Nanobody mutations and predicted binding to ribonuclease VapC

The target is ribonuclease VapC from Tetrasphaera.

Target sequence: MSWFIDSTIPIYAMRAESAWRPRCRAFLARAAAENRPLHCSVEALQEVLFHRLRRTSREQALAEVVALEASVVAHDFSLDVWRSARQLAAGGDLRGRDAIHAATALALGFTEIVSIDADFDGAPGLRRVNP

Starting nanobody, numbered sequentially along the chain: QVQLQESGGGLVQAGGSLRLSCAASEHISGDHVDGWFRQAPGKEREFVAAILEILGITYYADSVKGRFTISRDNAKRTQYLQMSSLKPEDTAVYYCAAGRHMFRFTRPENVDYWGQGTQVTVSS

The predicted pose of the binder on its target:
Amino acid sequence: MSWFIDSTIPIYAMRAESAWRPRCRAFLARAAAENRPLHCSVEALQEVLFHRLRRTSREQALAEVVALEASVVAHDFSLDVWRSARQLAAGGDLRGRDAIHAATALALGFTEIVSIDADFDGAPGLRRVNP
Amino acid sequence: QVQLQESGGGLVQAGGSLRLSCAASEHISGDHVDGWFRQAPGKEREFVAAILEILGITYYADSVKGRFTISRDNAKRTQYLQMSSLKPEDTAVYYCAAGRHMFRFTRPENVDYWGQGTQVTVSS
Repeated sequence: MSWFIDSTIPIYAMRAESAWRPRCRAFLARAAAENRPLHCSVEALQEVLFHRLRRTSREQALAEVVALEASVVAHDFSLDVWRSARQLAAGGDLRGRDAIHAATALALGFTEIVSIDADFDGAPGLRRVNP
Repeated sequence: QVQLQESGGGLVQAGGSLRLSCAASEHISGDHVDGWFRQAPGKEREFVAAILEILGITYYADSVKGRFTISRDNAKRTQYLQMSSLKPEDTAVYYCAAGRHMFRFTRPENVDYWGQGTQVTVSS
């Protein structure tokens, strides 16, 4: 069984001062120990890079996102995904990048997204699961 | 080409402790996973522990959880396995390992680099 994640999982695993850090780290460690693939949108990789560039050196941030990319199954942000994300956003329950994550998960047939972002609780056909 | 060299193996009484070290001959990129496997006589090589330091993640086989701790010193290009509360069933050749895919690293066929092995023997 595999999981679909958004960017909050790796972002919070790397933050020094978050109460969510132990849970995100434990989730990633569990997936690795159980050899369970983690799926995400390429948008999640971009979000990690953007977040880390503001908090560490350019060299470190790039190394982090390369390691993450090697460790996940990343999925394209295609025009079809955009159209699905736009429909989700029109419903008023999801904003911006969250709609891209939800649309990608649904397009792959996932019914759950592992995220700490409560905005996904409003995504039709997709249930948010805490790490 | 990267070469990995283990040290610190030996004979220890049950309940005792050992610290294994593994030095790399050259820098491996920071996106690699470092780890340890072990192989008892007549058994298949099995995963013990891994660290992906750049993401701050460590993970362990169930049989060693709570007793073994993996760590890394990047400046020395060295990883360590601190083994405590050792049991006779921990007796094995321990192999230092490195690879690129943390979610596939628990399988020996996905390891990119192996050390030569160091014997750990735990007596009753």

All structures and binding outcomes here are computed, and none is measured.

Q: Is the nanobody's Y59N/H101T variant better, worse or tied with the starting design?

A: Far worse, by prediction, so the start remains the reference. Y59 in CDR2 lies against target A29, A32 and A33, while H101 in CDR3 hydrogen-bonds to the target backbone at A70. The candidate cannot be placed reliably. Losing a ring that covers nonpolar alanines may matter, but either mutation could be responsible.

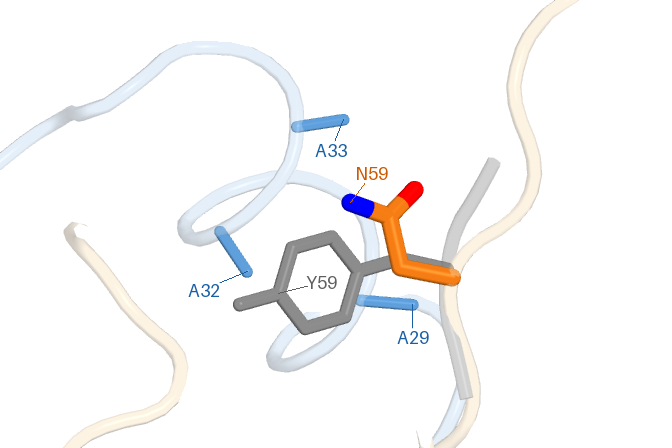
Y59N beside target A29, A32 and A33, with the old side chain gray, the new one orange and target residues blue. In every panel, a dashed line is a polar contact in that particular model; the text counts only contacts that most of the models share.

Q: What impact does F103W have on binding strength?

A: Predicted strength increases, and this candidate becomes the reference. In CDR3, phenylalanine contacts target A31, A32, L38 and S71. Tryptophan keeps S71 and trades the others for P37. Its broader ring may sit well against that loop proline, a common partner for aromatics.

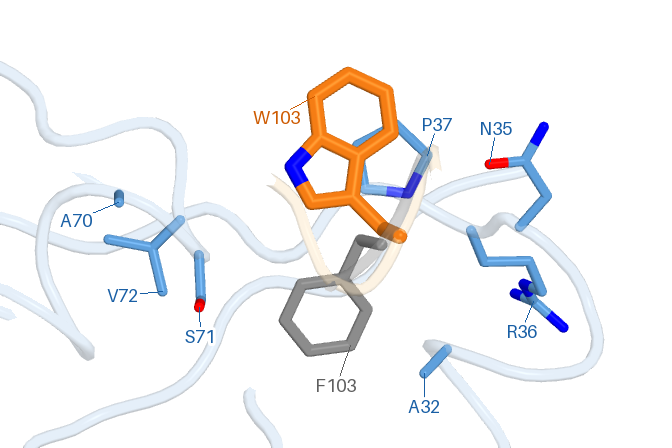
F103W near target A32, P37 and S71.

Q: Should L55D/G56D be considered a gain-of-binding variant?

A: No, it is predicted to lose binding heavily. In the reference, binder L55 touches target M14 and A67, and G56 makes a backbone hydrogen bond to target R25. With two aspartates, no dependable binding arrangement emerges. Burying charge where leucine meets nonpolar side chains is a likely cost.

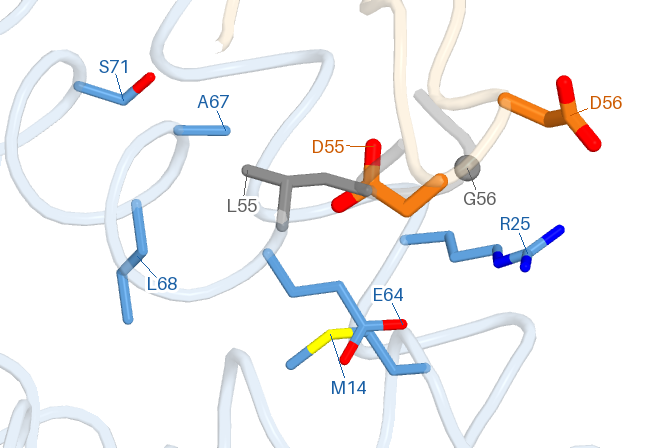
L55D/G56D laid onto the earlier design's pose, near target M14, R25 and A67.

Q: Does L52F/I54V affect how the nanobody binds?

A: It seems to: modelled binding improves, and both CDR2 mutations join the reference. L52 only grazes target S71, whereas phenylalanine rests against both A67 and S71. The smaller V54 keeps target E64 and exchanges A63 for A67. Binder L55 also gains target P10, and binder M102 gains a backbone hydrogen bond to target S71. The pair may seat the whole interface better.

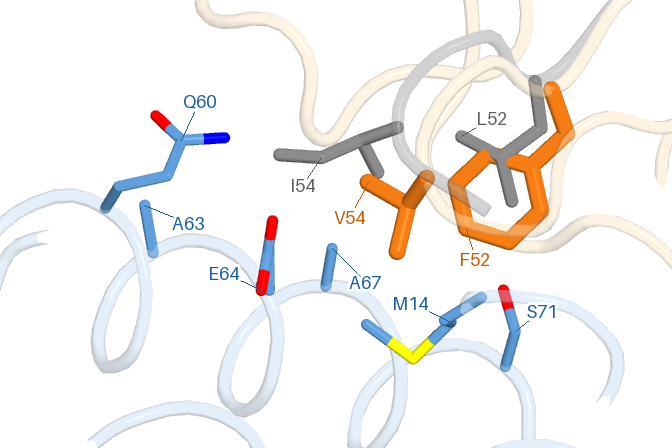
L52F/I54V with target A63, E64, A67 and S71.

Q: How would G56D/I57L change engagement with the target?

A: It greatly weakens predicted engagement. D56 makes a backbone hydrogen bond to target R25, which glycine now only brushes, and L57 keeps isoleucine's contacts with target R25, L28 and A29. However, binder F52 loses target S71, and binder L55 loses target P10 and L28. The added bond apparently cannot repay the looser fit of CDR2.

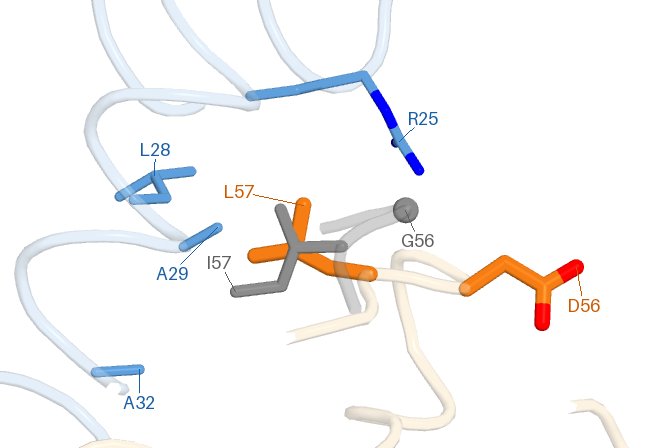
G56D/I57L beside target R25, L28 and A29.

Q: If V54T/G56A were made, would binding suffer?

A: Yes, it is expected to suffer badly. T54 retains target E64 and A67, and A56 skims target R25 as glycine does. Yet the nanobody shifts, and its F52 and L55 shed the same contacts as in the previous candidate. Both candidates replace G56, suggesting that the loop needs glycine's backbone freedom, though neither changes it alone.

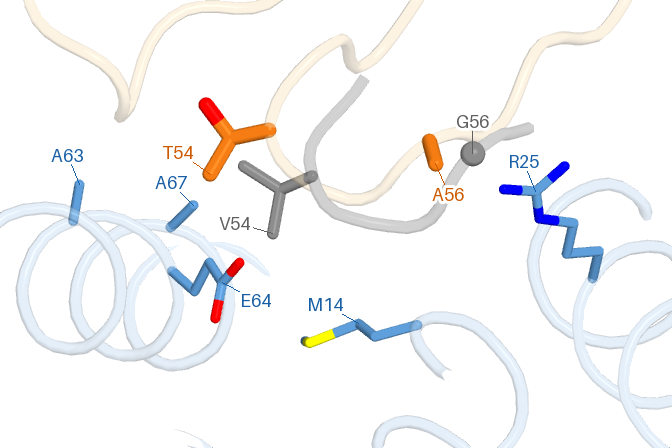
V54T/G56A near target R25, E64 and A67.

Q: Is I57F/Y59R better, worse or a tie?

A: Much worse, as computed. Binder I57 and Y59 together cover a target helix at R25, L28, A29, A32 and A33, and the candidate finds no convincing placement. Extra bulk at 57 or a charge over the alanines could each spoil that fit.

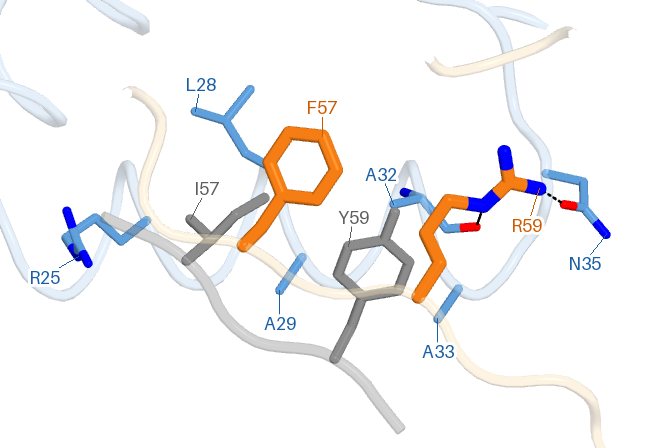
I57F/Y59R alongside target R25, L28, A29, A32 and A33.

Q: What does D31G/W103D do to binding strength?

A: Predicted strength falls sharply. D31 in CDR1 contacts target A67, and binder W103 meets target P37 and S71. The mutated complex is too uncertain to show contacts. Swapping a broad ring for a small charged group plausibly hurts, although D31G may contribute.

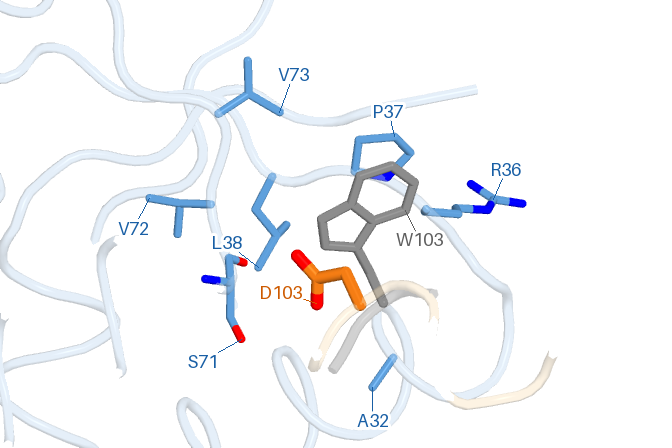
W103D laid onto the earlier design's pose, near target P37, L38 and S71.

Q: Does H101A count as a gain-of-binding variant?

A: No, predicted binding is about the same, and the reference keeps H101. Histidine leans on target A70 and hydrogen-bonds to its backbone, while alanine scarcely reaches A70 and S71. Binder F52 also loses target S71. The histidine's ring and bond therefore seem dispensable.

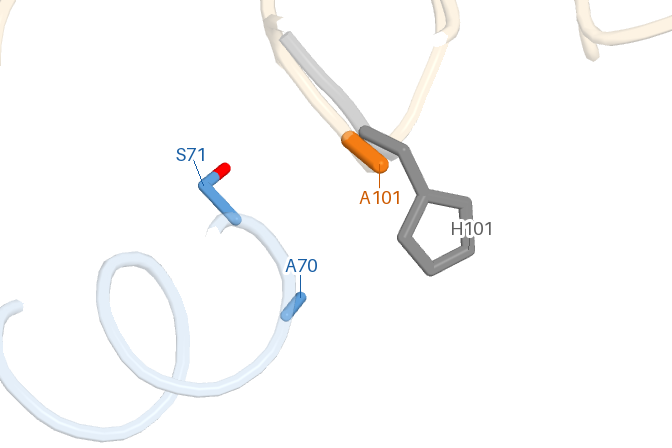
H101A next to target A70 and S71.

Q: Does Y59F/R107G affect binding?

A: It seems to: modelled binding weakens. F59 covers target A29, A32 and A33 just as tyrosine does, while G107 in CDR3 gives up arginine's faint contact with target N35. These small differences do not clearly explain the decline.

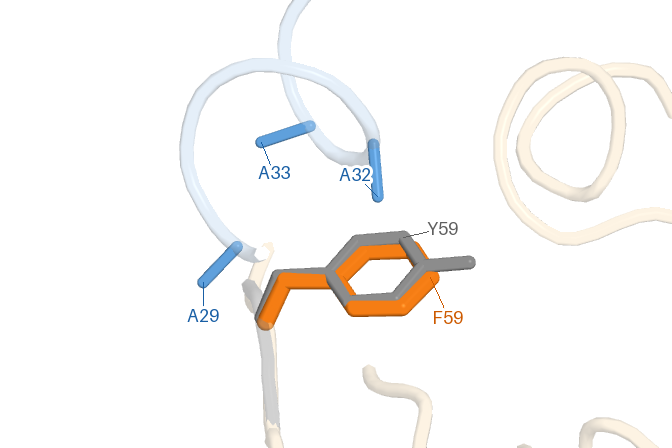
Y59F against target A29, A32 and A33.

Q: How would Y59F/R100P alter the nanobody's engagement?

A: It weakens predicted engagement severely. F59 again keeps the target alanines. R100 in CDR3 makes a backbone hydrogen bond to target S71, whereas proline only brushes A70 and S71. The larger loss than with Y59F/R107G points toward R100P, perhaps through the missing bond or a constrained backbone, but it is not tested alone.

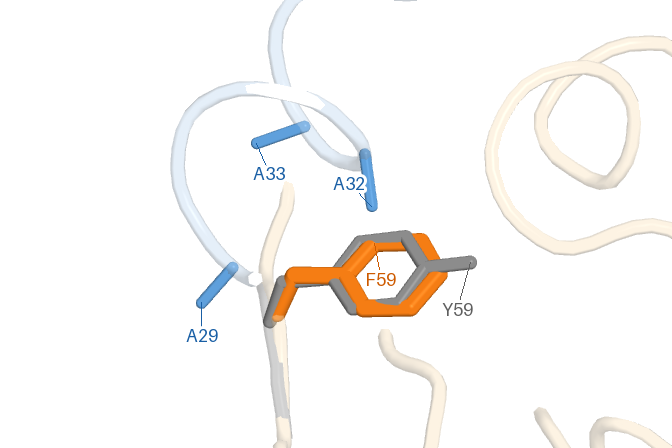
Y59F with target A29, A32 and A33.

Q: Would binding suffer with M102G/W103P?

A: Yes, a large loss is predicted. Binder M102 contacts target A32 and S71, with a backbone hydrogen bond to the latter, and binder W103 lies against target P37 and S71. The candidate has no trustworthy placement. Glycine and proline remove much nonpolar surface and may also reshape CDR3.

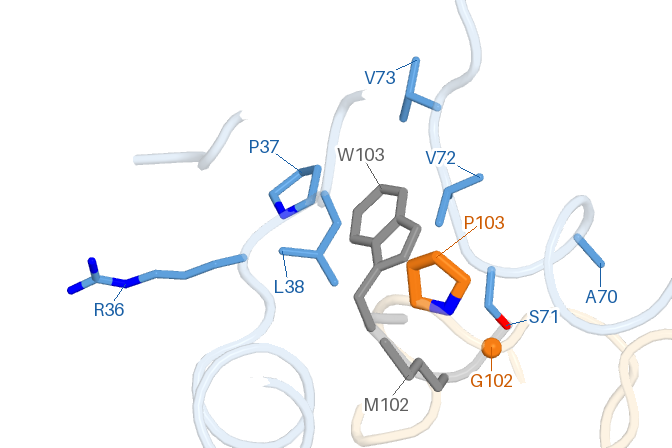
M102G/W103P laid onto the earlier design's pose, near target P37, L38 and S71.

Q: Which label fits L55D/G56L: better, worse or tie?

A: Worse, by a wide predicted margin. Binder L55 nestles among target P10, M14, L28 and L68 and makes a backbone hydrogen bond to R25, which binder G56 touches lightly. No reliable complex emerges after mutation. Aspartate probably suits this hydrophobic patch poorly, and leucine at 56 may distort the loop.

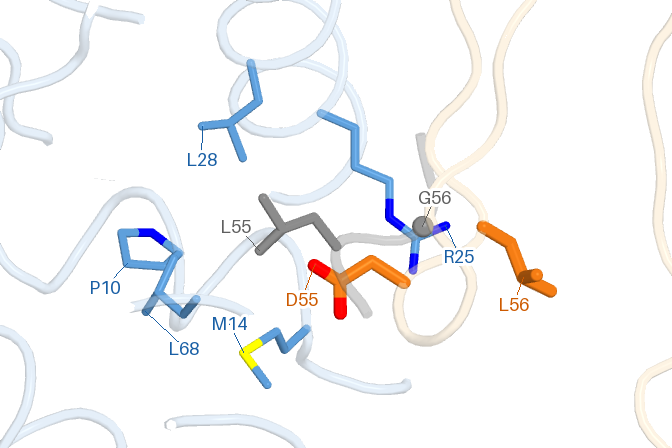
L55D/G56L laid onto the earlier design's pose, among target P10, M14, R25, L28 and L68.

Q: What is the impact of H101S/W103F on binding strength?

A: Computed strength increases, making this the reference. The smaller serine preserves the hydrogen bond to target A70's backbone. F103 lies along target N35, R36 and P37, where tryptophan meets P37 and S71, and binder F52 loses target S71. Since F103W alone helps earlier, the preferred ring may depend on its neighbors. Serine might let phenylalanine settle against the target loop, but their contributions are not separated.

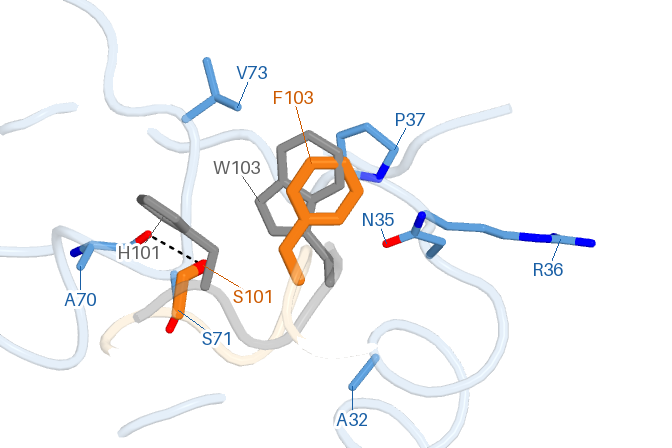
H101S/W103F with target N35, R36, P37, A70 and S71.

Q: Is R104K a gain-of-binding variant?

A: No, it is roughly neutral in the prediction, so R104 stays. Both positively charged side chains make only glancing contact with target N35, which may explain the tolerance. Binder F103 loses target R36 without evident cost.

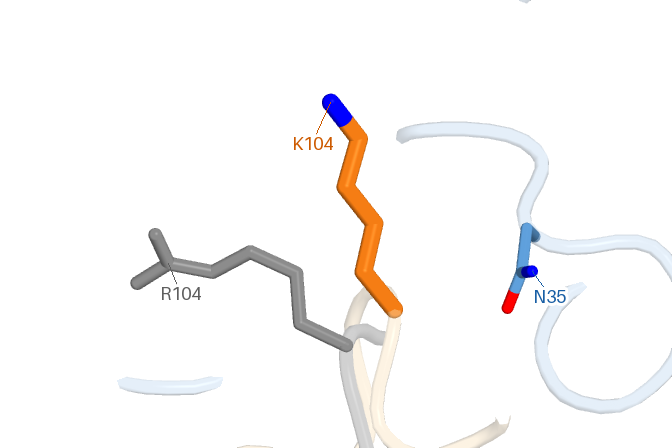
R104K near target N35.

Q: Does S101V affect how the nanobody binds?

A: It seems to: predicted binding weakens. Valine's side chain cannot make serine's hydrogen bond to target A70 and only skims A70 and S71. Binder F103 trades target R36 for V72. Because alanine is tolerated earlier without that bond, valine's branched shape may be part of the problem.

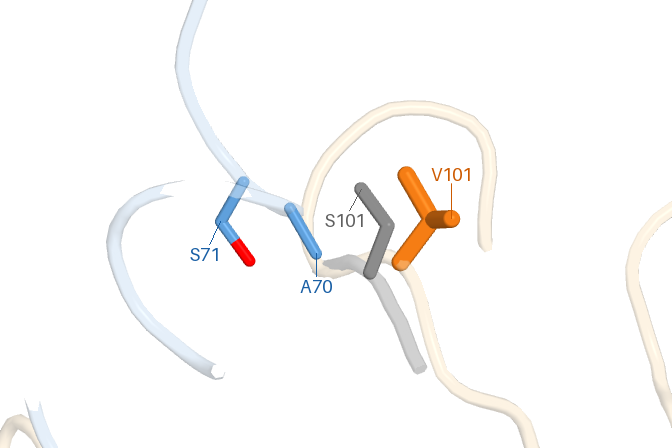
S101V beside target A70 and S71.

The best design overall is the H101S/W103F candidate, predicted to bind far better than the start and with a confidently modelled interface. Its net mutations are L52F/I54V/H101S, since position 103 returns to phenylalanine.

Final sequence: QVQLQESGGGLVQAGGSLRLSCAASEHISGDHVDGWFRQAPGKEREFVAAIFEVLGITYYADSVKGRFTISRDNAKRTQYLQMSSLKPEDTAVYYCAAGRSMFRFTRPENVDYWGQGTQVTVSS

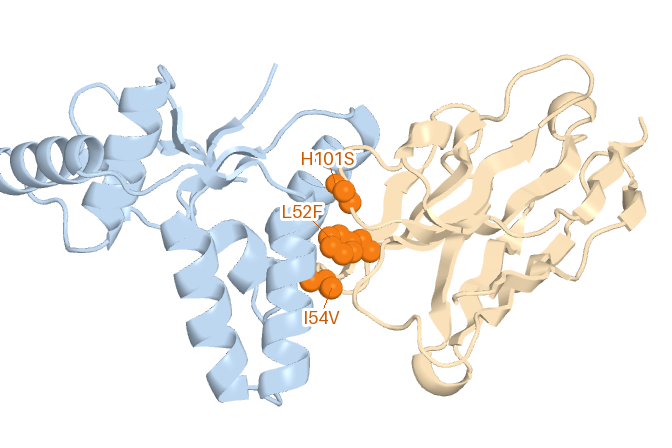
The whole final complex, with the target pale blue, the binder pale orange and the side chains that differ from the start as orange spheres.

For this target, the predictions favor a largely hydrophobic CDR2 laid across the helices. Binder L55 fills the patch formed by target P10, M14, L28 and L68, while binder I57 and Y59 cover the target helix from R25 to A33. An aromatic F52 and a compact V54 in the binder are favored as a pair, meeting target A67 and E64 respectively.

In CDR3, they favor a small polar S101 bonded to target A70's backbone, a long nonpolar M102 against target A32 and S71, and an aromatic ring at 103 beside target P37. Whether phenylalanine or tryptophan serves better appears to depend on the surrounding residues.

The predictions disfavor valine at binder position 101. They also argue against charge at 55, 59 or 103, proline at 100 or 103, and replacing G56 or Y59, although those warnings rest on paired mutations and are less certain for any single position.